Student: The target is TssD, the tube protein of a type VI secretion system from an unclassified Sorangiineae bacterium, and the binder is an 83-residue minibinder.

Target sequence, possibly one domain of the protein: MSFEFYISIKGKSQKQFKPETKKAGRSEKHIPCIKFFMSSQVPVDANSGEAKGHRQHKPLIVTKEWGAASPQILQAHWTNEVLDEVVIDVVGRDKDGKREIVVEQIKLTDAVITSVERYSSASAKATVDTDVQHLEDIGFRFRKIEVENKEAGTATSDDWLTPGS

Starting binder: GYEEFLEKVDELIDELRDFVKENKDPSKEELAEFLEEQMEKFKDNDGKEYLEKAFKKILENSKDAKELAVRFRIFLSDILDAQ

What is the site like?

Tutor: It spans target strands bearing Asp110, Val112 and Arg141, and loops bearing His54, Asn80, Val82 and Trp160. The binder meets it mainly with helices 1 and 4. All structures and binding outcomes here are predictions from a modeled interface, not measurements.

Student: What does Ile74→Ala do in binder helix 4?

Tutor: It is predicted to strengthen binding greatly. Ile74 lies against the target's Val112 and Arg141, while alanine reaches only Arg141. Elsewhere, binder Arg17 gains a hydrogen bond to target His54. Perhaps the bulky isoleucine holds the helix off the strands, and a small, helix-favoring residue lets it settle. This variant becomes the best design so far.

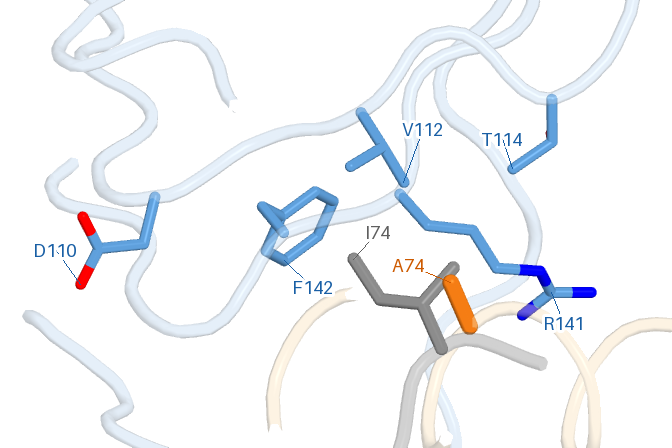
Ile74→Ala near target Val112 and Arg141, with the old side chain gray, the new one orange and target residues blue. Throughout, dashed lines are the polar contacts of just the one model drawn; the description keeps to bonds found in a majority of the models.

Student: And Arg71→Thr, in the same helix?

Tutor: The prediction is weaker binding. Arg71 hydrogen-bonds to the backbone of target Asn80 and rests against Asn80 and Val82. Threonine keeps only the touch on Asn80, probably being too short to make the bond. Arginine stays.

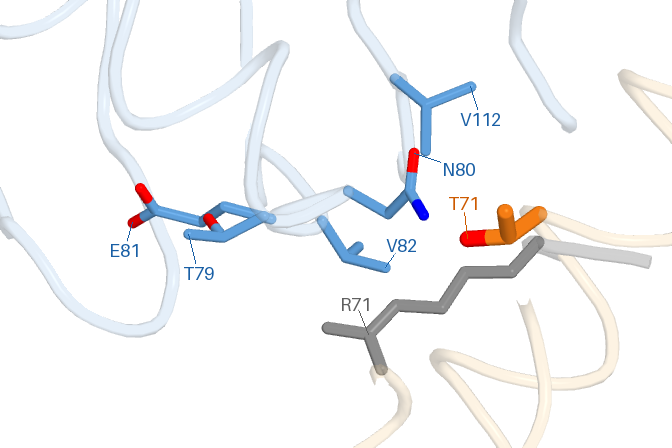
Arg71→Thr beside target Asn80 and Val82.

Student: What about Ile13→Pro in helix 1?

Tutor: That is predicted to weaken binding severely. Ile13 sits against target Trp160, which proline only grazes, and the backbone hydrogen bond from binder Ser77 to target Arg141 also disappears. Proline lacks the amide hydrogen a helix needs, so distortion may add to the lost hydrophobic contact. The edit is dropped.

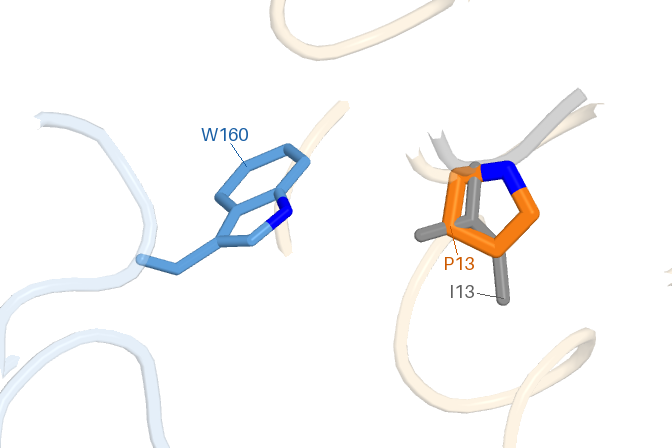
Ile13→Pro next to target Trp160.

Student: How does Lys24→Arg fare?

Tutor: Predicted binding is essentially unchanged. This binder loop position makes no lasting contact with the target as either residue, and the charge is the same. Lysine is retained.

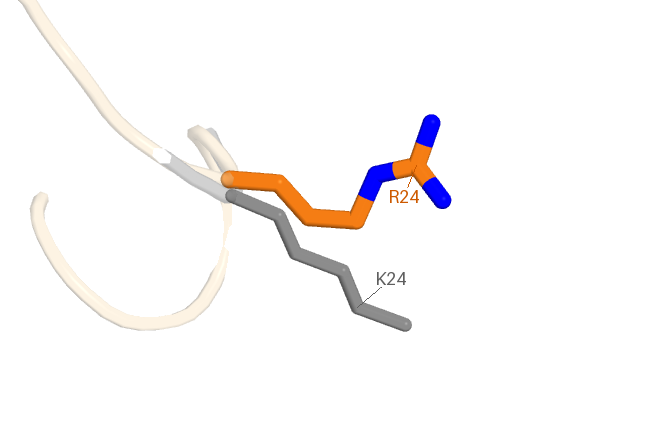
Lys24→Arg, with no target residue close enough to draw.

Student: What about the same swap in helix 4, Lys66→Arg?

Tutor: It leaves predicted binding about where it was. Both residues form a salt bridge with target Asp110. Arginine loses lysine's close packing there and comes near the like-charged target Arg143. Either positive side chain seems adequate, and Lys66 remains.

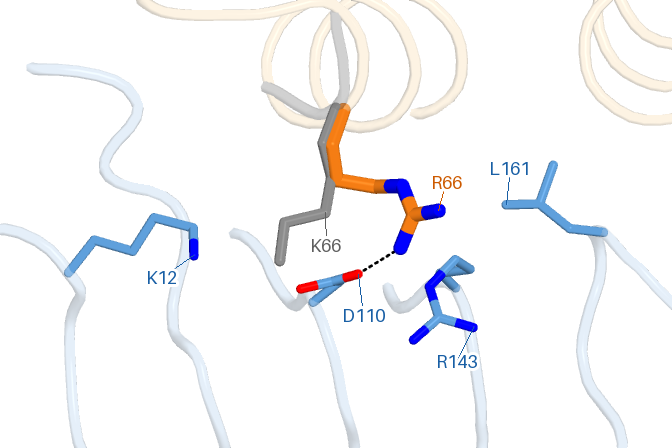
Lys66→Arg near target Asp110 and Arg143.

Student: What happens with Arg73→His, also in helix 4?

Tutor: Binding is predicted to weaken. Arg73 lies along target Trp160 and hydrogen-bonds to the backbone of target Phe142. Histidine keeps the tryptophan contact but loses the bond. As at position 71, arginine's reach to the target backbone appears to matter, so it stays.

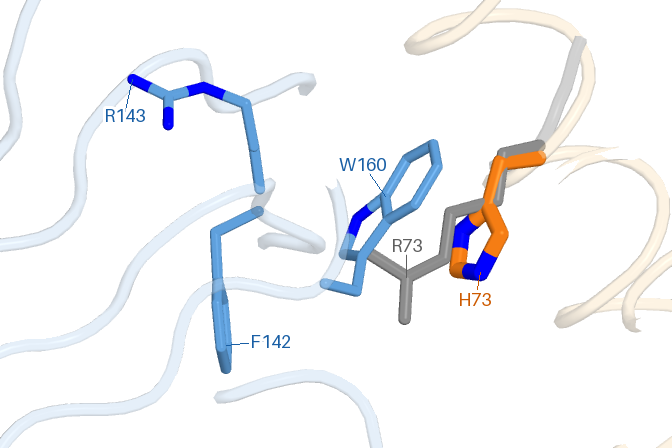
Arg73→His with target Phe142 and Trp160.

Student: And Val70→Ile on that helix?

Tutor: This edit is predicted to strengthen binding. Valine touches target Asp110, and isoleucine keeps that contact while also reaching target Val82. The extra carbon plausibly fills a gap beside a hydrophobic neighbor, outweighing some packing lost by binder Lys66 and Glu67. Ile70 joins Ala74 in the best design so far.

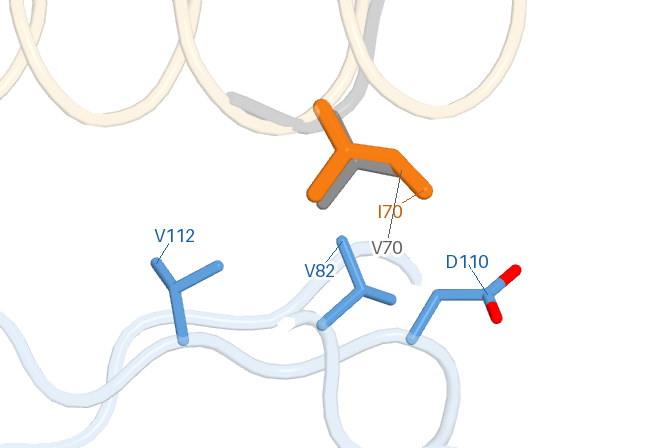
Val70→Ile among target Val82, Asp110 and Val112.

Student: What does Ile70→His do from there?

Tutor: It is predicted to weaken binding sharply. Histidine still meets target Asp110 but trades Val82 for Arg143, and binder Asp78 loses its packing against target Thr114 and Arg141. A flat, polar ring probably fits poorly where an aliphatic side chain sits well, and may shift the helix. Ile70 is kept.

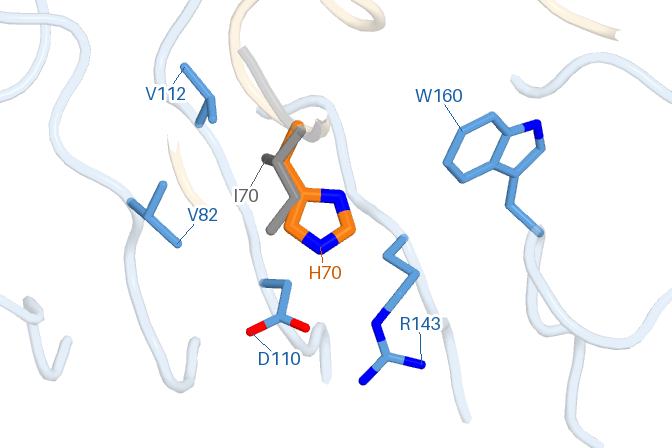
Ile70→His with target Val82, Asp110 and Arg143.

Student: Back in helix 1, what about Arg17→Ile?

Tutor: The models predict much weaker binding. Arg17 hydrogen-bonds to target His54 and lies against His54, Trp160 and Pro163. Isoleucine loses the bond and the Pro163 contact, while binder Leu16 and Lys21 lose touch with target Trp160 and Leu161, respectively. Binder Asp14 and Asp18 pick up hydrogen bonds to His54, apparently without compensating. A branched, nonpolar residue seems ill suited here, and it is not adopted.

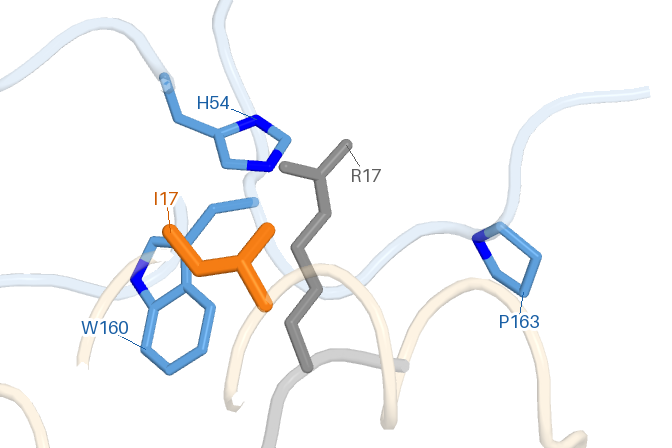
Arg17→Ile beside target His54, Trp160 and Pro163.

Student: Does Lys63→Ala change anything?

Tutor: Predicted binding hardly moves. In its binder loop, Lys63 only brushes target Lys12, and alanine makes no steady contact. Binder Asp64 and Glu67 gain salt bridges to Lys12, yet no net benefit appears, which the contacts don't explain. Lys63 stays.

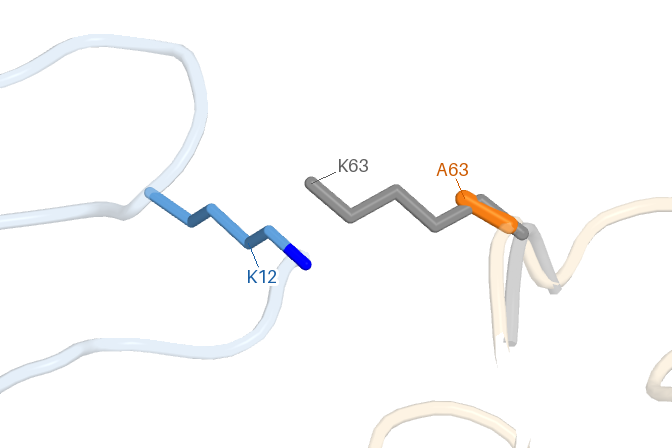
Lys63→Ala near target Lys12.

Student: How about Leu16→Ile in helix 1?

Tutor: Binding is predicted to stay about the same. Both isomers rest against target Trp160, and although some contacts shift elsewhere, the different branching seems unimportant. Leucine remains.

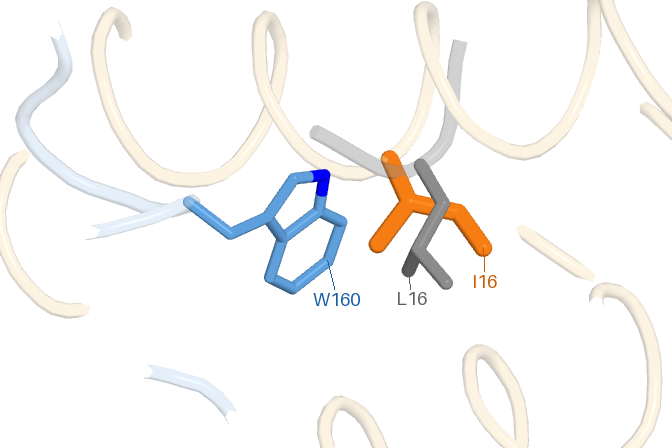
Leu16→Ile beside target Trp160.

Student: And Leu16→Val?

Tutor: Again, no real change in binding is predicted. Valine is smaller but still reaches target Trp160, so leucine's full length appears unnecessary. The edit is not carried forward.

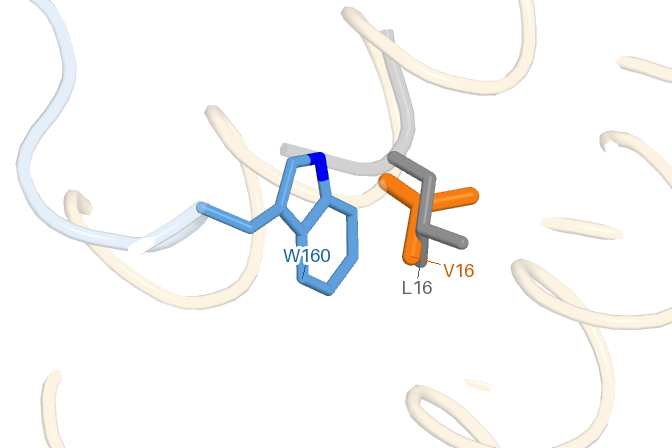
Leu16→Val beside target Trp160.

Student: What does Asn61→Gln do in helix 3?

Tutor: Stronger binding is predicted. Asn61 has no stable contact with the target, whereas glutamine hydrogen-bonds to target Asn80. An extra methylene likely brings the same amide group within reach. Binder Arg71 also gains contact with target Val82. With Gln61 added, this is the best design so far.

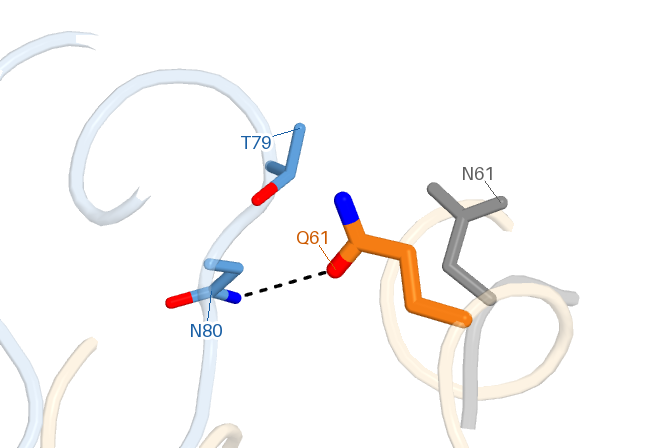
Asn61→Gln near target Thr79 and Asn80.

Student: What about Asp14→Asn in helix 1?

Tutor: It makes little difference to predicted binding. By this stage Asp14 only skims target His54, and asparagine does likewise, so the charge seems to contribute little. Asp14 is retained.

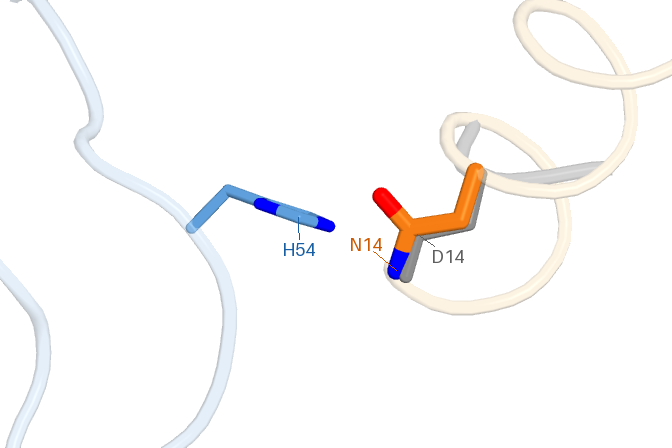
Asp14→Asn next to target His54.

Student: How does Lys24→Arg fare now that Ile70 and Gln61 are present?

Tutor: It is still predicted to leave binding about the same. Neither side chain engages the target from this loop, and lysine stays.

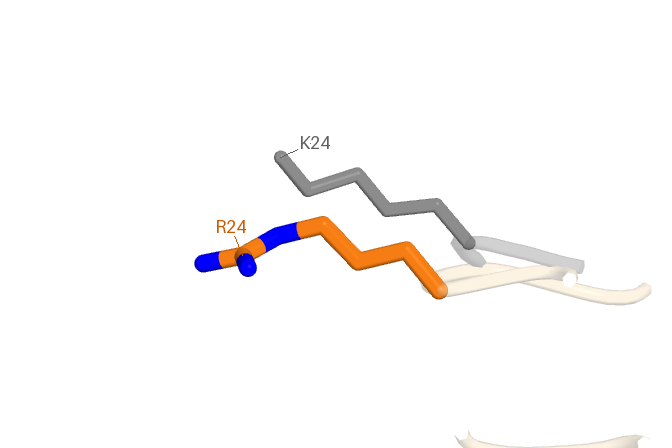
Lys24→Arg in the updated binder, with no target residue near enough to show.

Student: And Arg17→Gln?

Tutor: Predicted binding holds roughly level. Glutamine gives up arginine's hydrogen bond to target His54 but forms one to the backbone of target Trp160, while still lying against that residue. Set beside the isoleucine variant, this suggests that a flexible, hydrogen-bonding side chain matters more than positive charge. Arg17 remains.

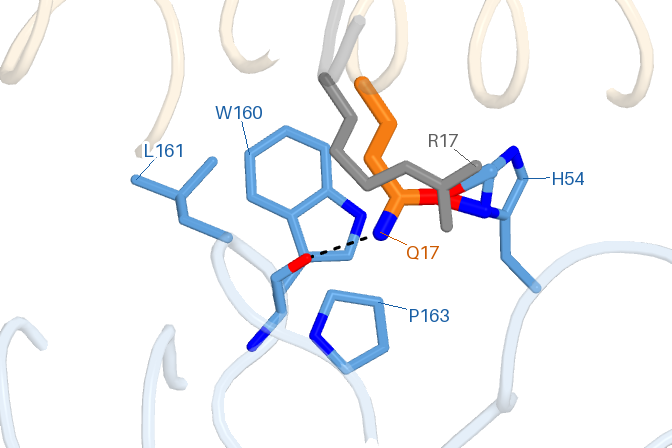
Arg17→Gln with target His54, Trp160, Leu161 and Pro163.

Student: What happens with Leu16→Ser?

Tutor: Binding is predicted to be much the same. Serine scarcely reaches target Trp160, but binder Ala69 now touches it, perhaps compensating. Together with the isoleucine and valine variants, this marks position 16 as tolerant. Leucine is kept.

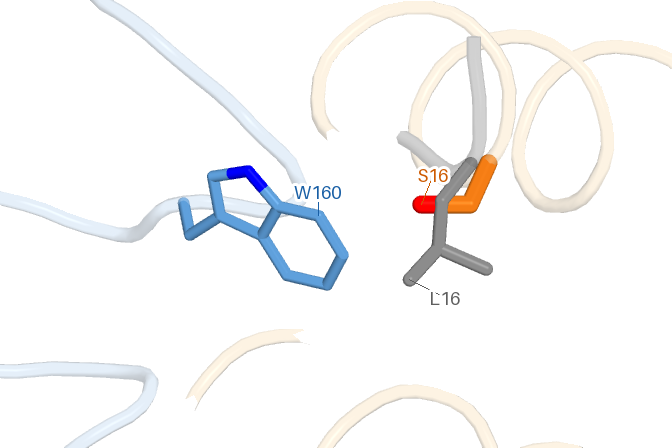
Leu16→Ser beside target Trp160.

Student: Which design is best overall?

Tutor: The one combining Ile74→Ala, Val70→Ile and Asn61→Gln. It is predicted to bind far more strongly than the starting binder, and its interface is modeled with confidence.

Final binder: GYEEFLEKVDELIDELRDFVKENKDPSKEELAEFLEEQMEKFKDNDGKEYLEKAFKKILEQSKDAKELAIRFRAFLSDILDAQ

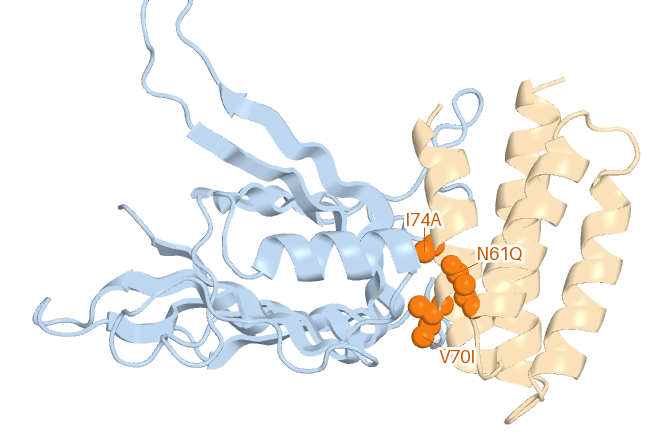
The whole final complex, with the target pale blue, the binder pale orange and side chains that differ from the start as orange spheres.

Student: So what does this target want from a binder?

Tutor: The predictions favor a closely fitted helix 4, with a small residue at 74 facing target Arg141 and an aliphatic one at 70, preferably isoleucine, reaching target Val82. They favor arginines at 71 and 73, bonding to the target backbone at Asn80 and Phe142, and a helix 3 glutamine at 61 reaching Asn80. Binder position 66 pairs with target Asp110 as lysine or arginine. Binder Asp78 and Asp81 form salt bridges with target Arg141, and Asp81 also with target Lys58, though neither aspartate is varied here.

In helix 1, the predictions favor keeping Ile13 against target Trp160 and a flexible hydrogen-bond donor, arginine or glutamine, at 17. Binder positions 14, 16, 24 and 63 tolerate the edits tried. They argue against proline at 13, isoleucine at 17 or 74, histidine at 70, and shorter side chains at 71 or 73 that give up the bonds to the target backbone.